# Fitting a nanobody to BolA

How does a protein grip a surface that offers small alanines in one place, charged side chains in another, and bare backbone along a strand? That is the problem posed by our site on the BolA protein from Pseudomonadota.

Here is the target: MGMKDAIAAKLTAGLSPTHLSVTDESDRHIGHSGWREGGETHFRVDITSPAFAGKSRIERHRMVNALLAEEFARGMHALAVTARAPGE

And our starting nanobody: EVQLLESGGGEVQPGGSLRLSCAASGFTVSDHLMSWYRQAPGKQREWVSIIWESGSTSYAESVKGRFTISRDNAKNTLYLQMSSLRAEDTAVYYCARFTIIPLAEVEFRPDYYWGQGTLVTVKP

Predicted structure:
């Protein structure tokens, strides 16, 4: 299972989103060093979840990043996150 | 000042066991994400295992069932118990503390403090 699918699964299980889009943007960042290189190093997440209601942007980012700590450890160099509560 | 000092590496026969230690100073290990990585000659550094602040753990597929990450909060020390060792486990093993930090307004990346590493050699 690739990292894109792992991200989607972790966020679905942890945040029960009403909308989730996970995009591999690694082609725009080829050549980064120090970690697992080659495809699946840069991702964008667009997520809407009722779990974000009443949470600041910083807290929403912390919630997402905490769920994906393993993916960062496995070699995800960067994650872009857009996190919304329903109706935003 | 944050420091991580690995020890416990050495030579071992296939099927053998070793316990690696990572003594930490300058921070409390249970307050942070802690991980083990390894780097075999000529290869990129690869993730081995992680322990969360909660004590939950996860492992790379290649080491599941053979390696156990743990910590001793009284000694402020992270451990990797390795068993059923194989030749492909030969590598320099590093402990790391990492956090996820902002790169830009909505972009995040890992930020690491690394130890110096300890060599594990599993004879062919």
């Amino acid at each position: 299972m690739g990292m894109k699918d792992a991200i989607a699964a972790k966020l679905t299980a942890g945040l029960s989103p009403t909308h989730l889009s996970v995009t591999d943007e690694s082609d725009r960042h080829i050549g980064h060093s120090g970690w697992r290189e080659g495809g699946e190093t840069h991702f964008r997440v667009d997520i809407t979840s009722p779990a974000f209601a009443g949470k600041s942007r910083i807290e929403r980012h912390r919630m997402v990043n905490a769920l994906l700590a393993e993916e960062f450890a496995r070699g995800m160099h960067a994650l872009a996150v857009t996190a919304r509560a329903p109706g935003e | 000042e944050v420091q991580l000092l690995e020890s416990g590496g050495g030579e071992v026969q296939p099927g053998g066991s070793l316990r690696l230690s990572c003594a930490a100073s300058g921070f409390t290990v249970s307050d942070h994400l802690m991980s083990w990585y390894r780097q075999a000659p000529g290869k990129q550094r690869e993730w081995v295992s992680i322990i969360w602040e909660s004590g939950s753990t996860s492992y790379a597929e290649s080491v599941k069932g053979r390696f156990t990450i743990s910590r001793d909060n009284a000694k402020n020390t992270l451990y990797l118990q390795m068993s059923s060792l194989r030749a492909e486990d030969t590598a320099v093993y590093y402990c790391a503390r990492f956090t996820i930090i902002p790169l830009a307004e909505v972009e995040f990346r890992p930020d690491y403090y690394w130890g110096q590493g300890t060599l594990v050699t599993v004879k062919p």

Every structure and change in binding we discuss is a computed prediction, not a measurement. Numbering runs sequentially along each chain, without an antibody scheme. Mutations are always in the nanobody, and each round starts from the best design so far, the template.

## Round 1: I50W + P110N

We begin with I50 in CDR2, which rests on the target's A69, and P110 in CDR3, which lies against its F72 and H77. Predicted affinity falls sharply, and no reliable binding mode emerges. Tryptophan may be too bulky, or asparagine too polar and flexible; the pair cannot tell us which.

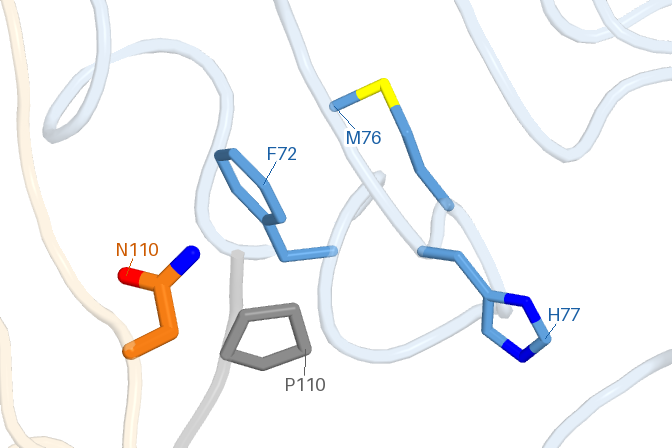
P110N overlaid on the template's pose, with the old side chain gray, the new one orange, and target residues F72, M76 and H77 blue. The close-ups each come from a single predicted structure, whose polar contacts are dashed; some don't hold up in repeat predictions, and the text doesn't count them.

## Round 2: I100F + E107Y

In CDR3, I100 touches the target helix at N65, A69 and F72, while E107 meets the strand at A80. Together, the mutations are predicted to diminish binding greatly. The nanobody's placement becomes uncertain, perhaps because one or both rings lack room.

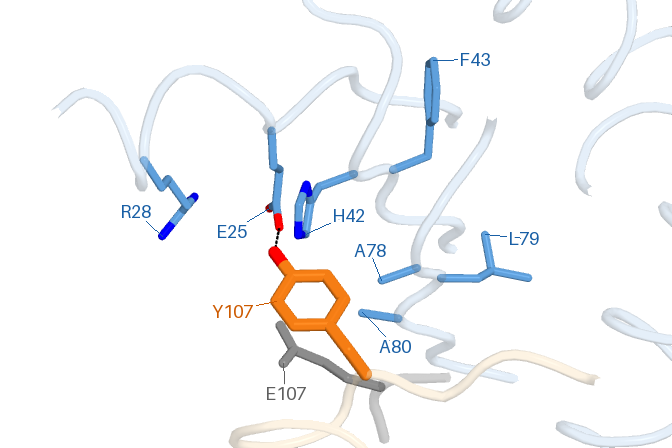
E107Y among target residues including H42, F43 and A80.

## Round 3: I50F + V106W

I50 sits on BolA's A69, and V106 in CDR3 shares a backbone hydrogen bond with BolA's V81. Here predicted affinity falls. W106 keeps that bond and reaches the target's R57 and H61, but the nanobody shifts: F50 lands on A66, and framework residue Y37 loses its hold on the target's A73. The new contacts apparently fail to repay those lost.

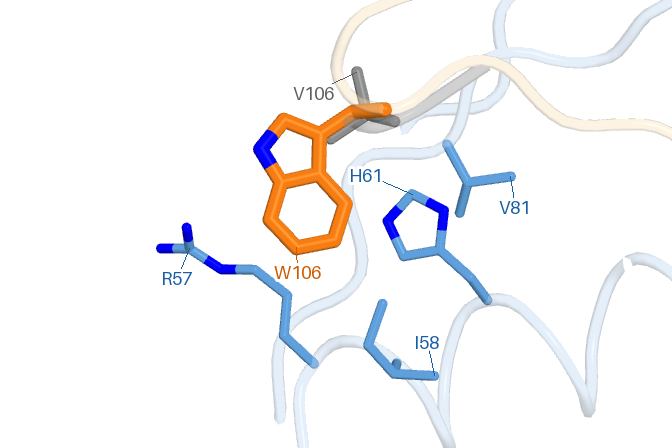
V106W with target residues R57, I58, H61 and V81.

## Round 4: V106I + E107W

These neighbors follow the target strand, V106 bonding to V81's backbone and E107 touching A80. The pair is predicted to diminish binding. With no dependable structure, we have no contacts to explain why.

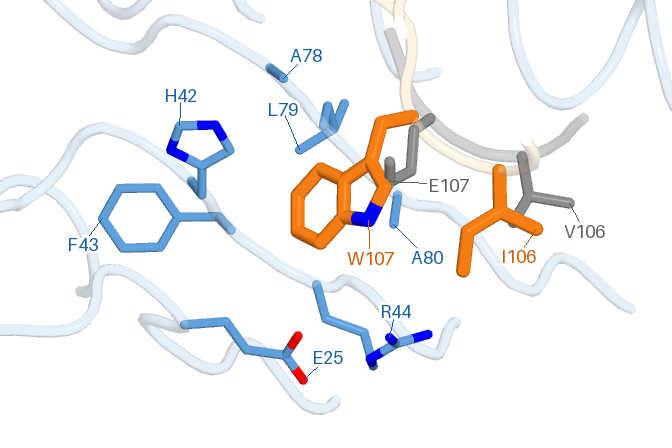
V106I + E107W near target residues including H42, R44 and A80.

## Round 5: I100H

Now take I100 alone, nestled against BolA's N65, A69 and F72. With histidine, predicted affinity falls steeply, and the complex has no clear arrangement. A polar ring is probably a poor substitute for a branched hydrocarbon on this largely nonpolar patch.

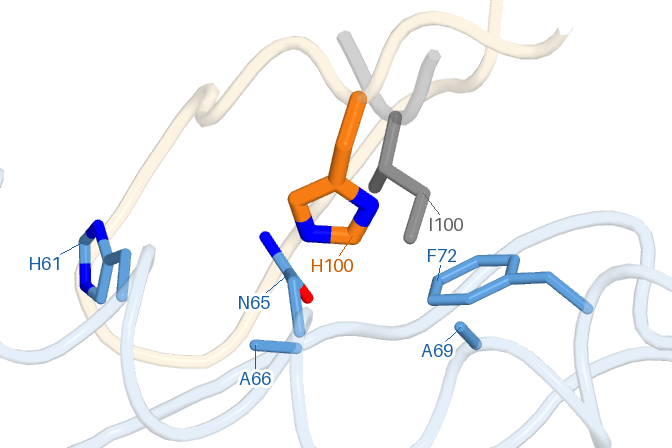
I100H overlaid on the template's pose, near target residues including N65, A69 and F72.

## Round 6: I50F

This mutation returns by itself, replacing the isoleucine over the target's A69. Predicted affinity falls. The nanobody slides, putting F50 against BolA's A66 and L67; its E53 gains a salt bridge to R62, but its L33 and Y37 let go of A69 and A73. Every variant with a ring at position 50 fares worse, suggesting that space there is tight.

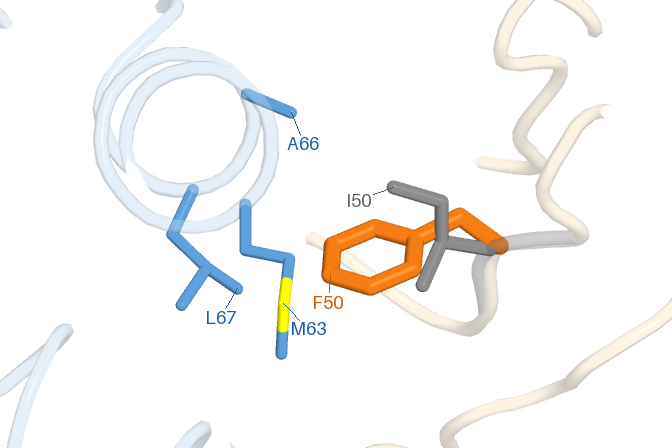
I50F with target residues M63, A66 and L67, the template overlaid on the new pose.

## Round 7: E107I + F108T

E107 touches the target's A80. Next along CDR3, F108 lies against H61, N65 and V81 and bonds to the backbone of L79. Changing both is predicted to diminish binding severely, leaving no trustworthy pose. Threonine probably cannot fill the ring's space, though neither mutation is tested alone.

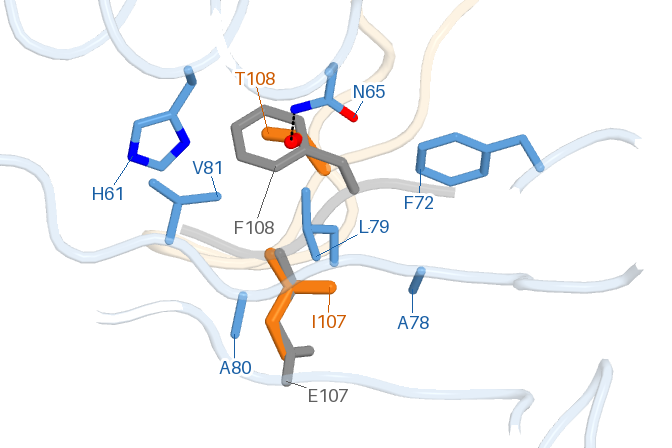
E107I + F108T with target residues including H61, N65, A80 and V81.

## Round 8: P110L

What happens when leucine replaces the proline beside BolA's F72 and H77? Predicted affinity falls a long way, and the binding geometry is unresolved. Leucine is also hydrophobic, so proline's compact shape or its restraint on the loop likely matters.

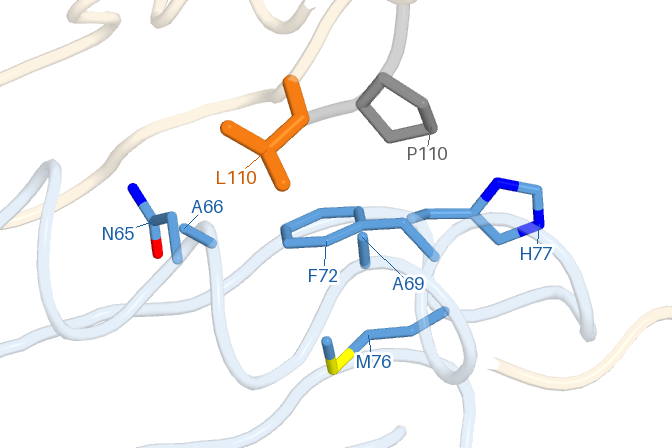
P110L with target residues including F72, M76 and H77.

## Round 9: L33Y

We move to CDR1, where L33 touches the target's A69. Predicted affinity rises, and this variant becomes the template. Y33 still covers A69, while the nanobody's F98 gains contact with BolA's F72; its Y37, I100 and F108 give up some packing. A broad ring may cover the small alanine better, although the contacts give no clear explanation.

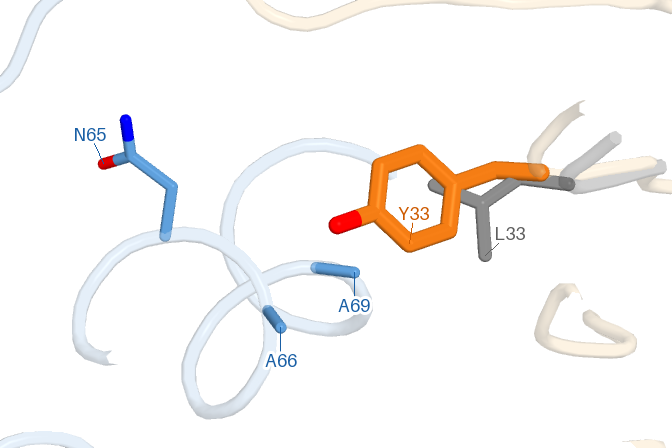
L33Y with target residues N65, A66 and A69.

## Round 10: V106D

V106 holds the target's V81 through its backbone. Aspartate here is predicted to boost binding, and we carry it forward alongside Y33. D106 preserves the backbone bond while adding a salt bridge to BolA's R57 and a hydrogen bond to its H61. The likely gain comes from placing a carboxylate beside complementary partners.

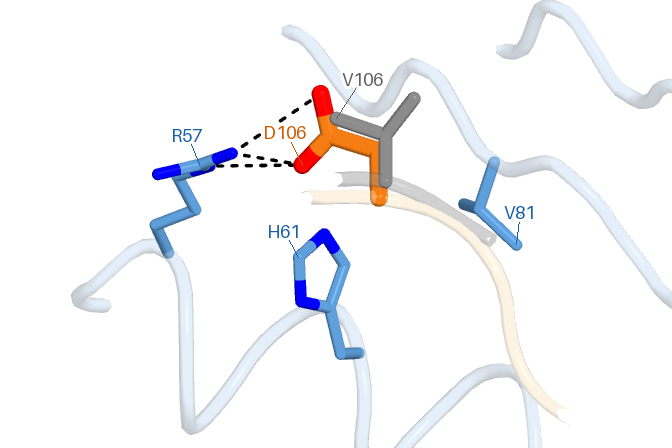
V106D with target residues R57, H61 and V81.

## Round 11: R109Q

R109 in CDR3 only grazes BolA's F72 and H77. Predicted affinity is essentially unchanged, so the template keeps arginine. Glutamine brushes the same residues, suggesting that the charge contributes little here.

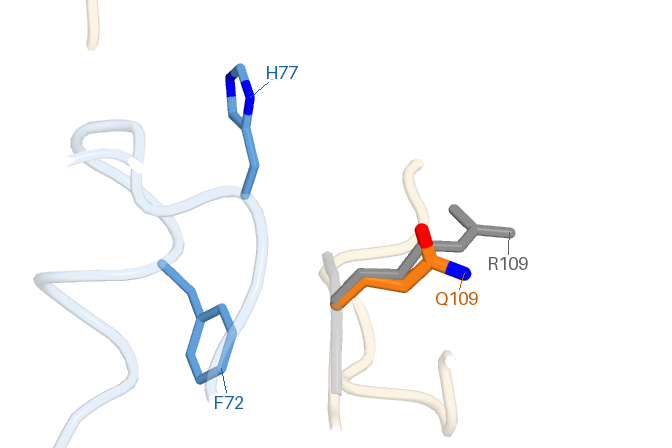
R109Q with target residues F72 and H77.

## Round 12: F108N + P110Y

F108 fits among the target's H61, N65 and V81, and P110 meets its F72 and H77. We see a large fall in predicted affinity, with no convincing placement. Either mutation could be responsible: asparagine removes a nonpolar ring, while tyrosine trades proline's rigidity for bulk.

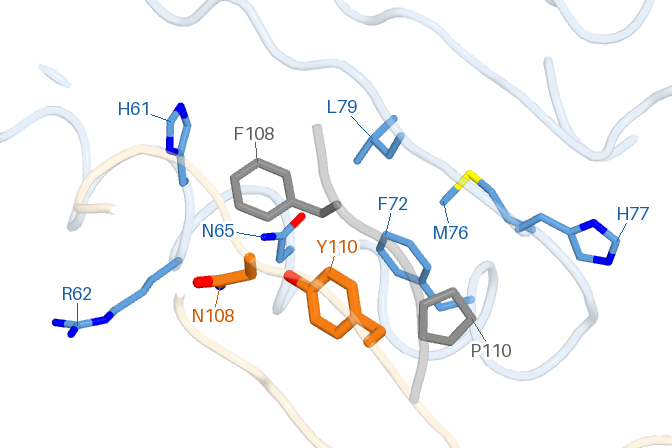
F108N + P110Y overlaid on the template's pose, near target residues including H61, N65, F72 and H77.

## Round 13: F98Y

F98 in CDR3 covers BolA's A69, F72 and A73, and tyrosine adds just a hydroxyl. That is predicted to diminish binding drastically. The nanobody relocates, with Y98 bonding to the target's R62 backbone and touching R62, N65 and A66, while Y37 loses its bond to A73. Presumably the original nonpolar patch cannot accommodate the hydroxyl.

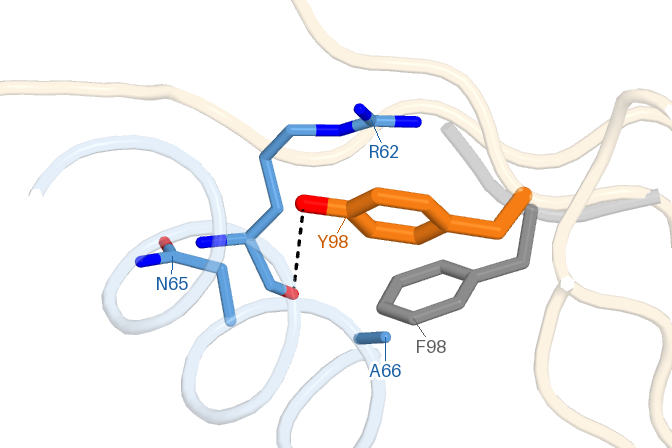
F98Y with target residues R62, N65 and A66, the template overlaid on the new pose.

## Round 14: F98Y + P110L

F98 and P110 both contact the target's F72. Predicted affinity falls sharply, and no clear pose remains. Each mutation is damaging alone, and neither appears to compensate for the other.

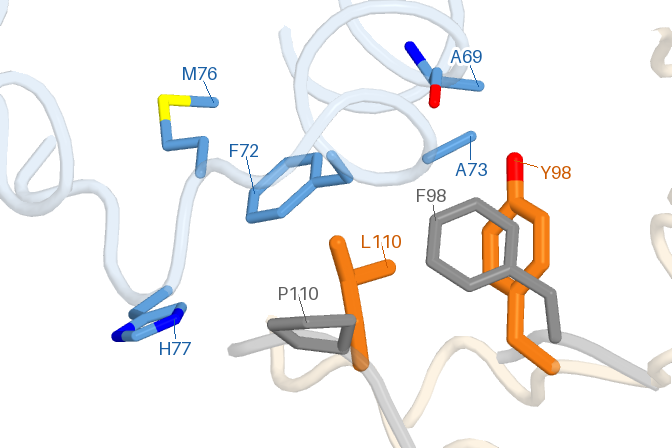
F98Y + P110L overlaid on the template's pose, near target residues including A69, F72 and H77.

## Round 15: Y33L + S58N

Y33 covers BolA's A69, while S58 in CDR2 hydrogen-bonds to its E70. This combination is predicted to diminish binding greatly. In a shifted pose, L33 meets the target's R62 and N58 its M63, and framework residue W47 leaves E70 and A73. The starting design holds its position with L33, so suspicion falls on S58N, though it is not isolated.

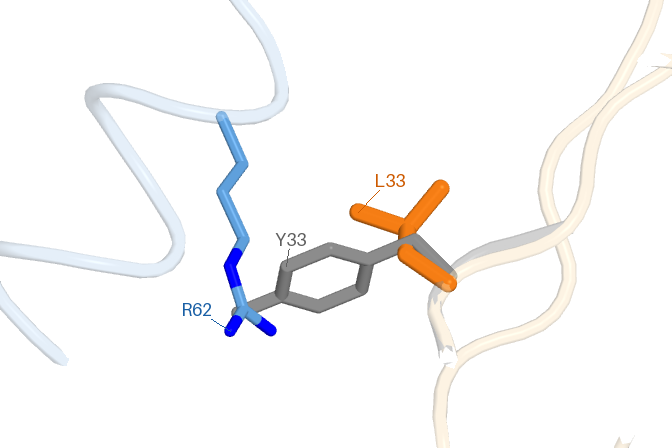
Y33L with target residue R62, the template overlaid on the new pose.

## Round 16: Y33F + F98D

Both original rings touch the target's A69, with F98 extending over F72 and A73. Predicted affinity falls steeply, leaving the docking uncertain. Burying aspartate's charge on a nonpolar patch seems the likelier cause, but Y33F may contribute.

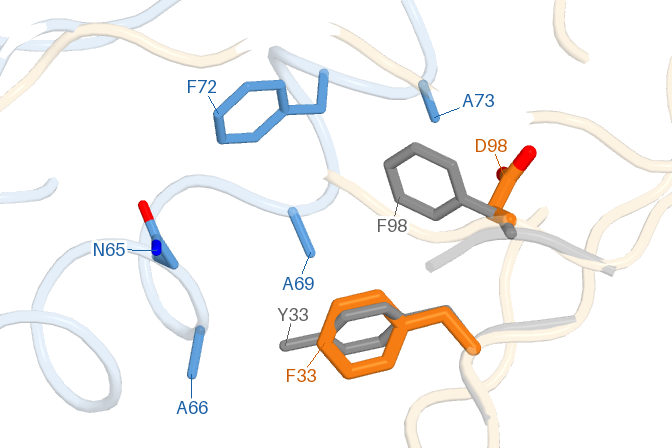
Y33F + F98D overlaid on the template's pose, near target residues including A69, F72 and A73.

## Round 17: Y33H + F108W

Here we swap ring for ring, at Y33 over BolA's A69 and at F108 beside its H61, N65 and V81. The result is a large fall in predicted affinity. W108 keeps the backbone bond to the target's L79, hydrogen-bonds to H61 and reaches F72. However, H33 finds no lasting contact, I50 leaves A69, and the nanobody's W52 loses its bond to A66's backbone. A loosened grip on the helix may outweigh the additions.

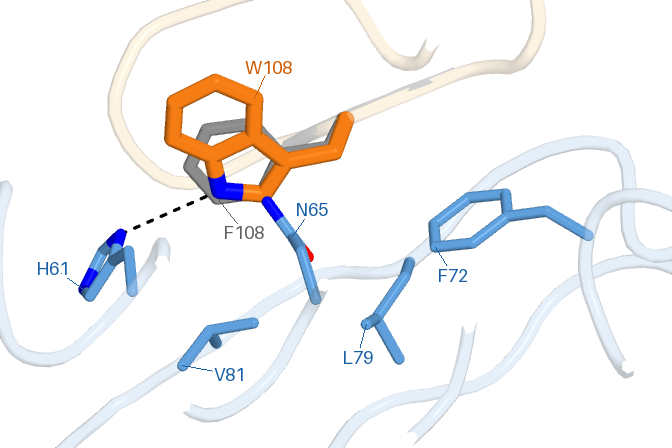
F108W with target residues H61, N65, F72, L79 and V81.

## Round 18: E107V + Y112F

E107 lies against the target's A80, and Y112 in CDR3 hydrogen-bonds to the backbone of its F72. The pair is predicted to boost binding, and both enter the template. V107 stays on A80, while F112 loses the bond and only skims F72. Valine plausibly suits an alanine neighbor and strand pairing better than glutamate does, but we cannot divide the credit.

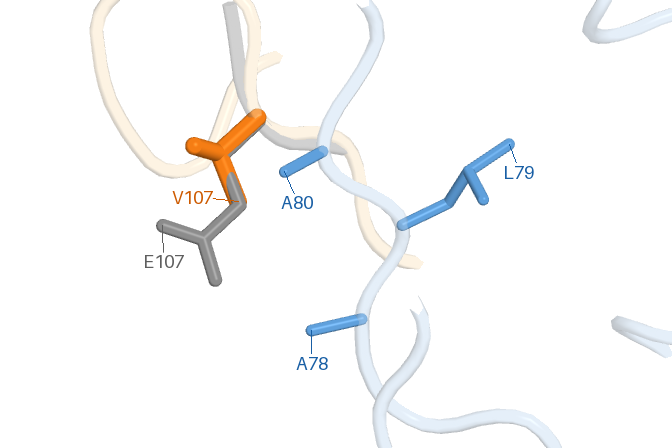
E107V with target residues A78, L79 and A80.

## Round 19: V107I

V107 rests on BolA's A80, and isoleucine adds a carbon. Predicted affinity holds about steady, so valine stays. I107 makes the same contact, suggesting that the extra carbon finds little to do.

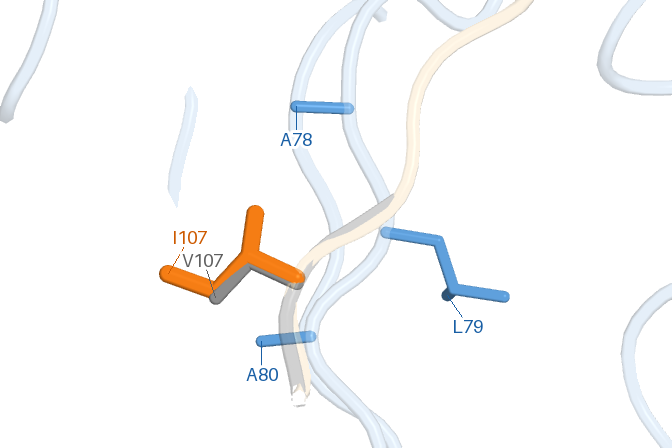
V107I with target residues A78, L79 and A80.

## What BolA asks of a binder

The best design carries L33Y + V106D + E107V + Y112F, with a confidently modelled interface and predicted affinity far above the start.

Its sequence is: EVQLLESGGGEVQPGGSLRLSCAASGFTVSDHYMSWYRQAPGKQREWVSIIWESGSTSYAESVKGRFTISRDNAKNTLYLQMSSLRAEDTAVYYCARFTIIPLAEDVFRPDFYWGQGTLVTVKP

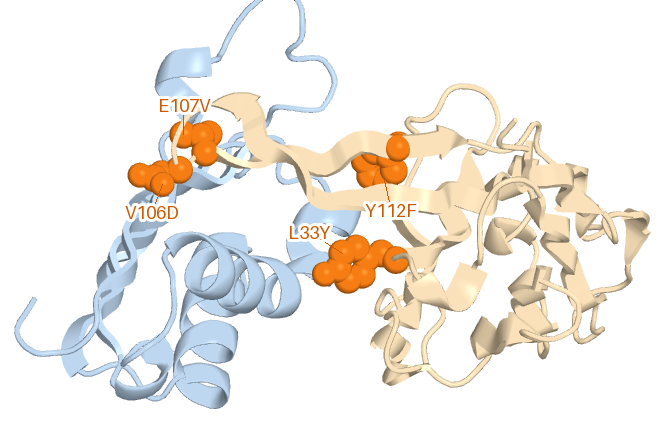
The final complex, with BolA pale blue, the nanobody pale orange, and side chains that differ from the start as orange spheres.

Over the target's A69, F72 and A73, the predictions favor a closely fitted, mostly nonpolar surface: tyrosine at nanobody position 33, isoleucines at 50 and 100, phenylalanine at 98 and proline at 110. Around it, the nanobody's W47 lies along the helix, while Y37, W52 and S58 supply hydrogen bonds.

Along the target strand, they favor backbone pairing through nanobody positions 106 and 108, with aspartate at 106 facing BolA's R57 and H61, and phenylalanine at 108. Valine or isoleucine serves at 107 in the company of F112, and 109 accepts arginine or glutamine.

They argue against aromatic bulk at 50, added polarity at 98 or 100, and replacing P110. Changes at 108 also fare badly, though always in paired mutations. Above all, be wary of new contacts that come at the cost of the nanobody's seat on the helix.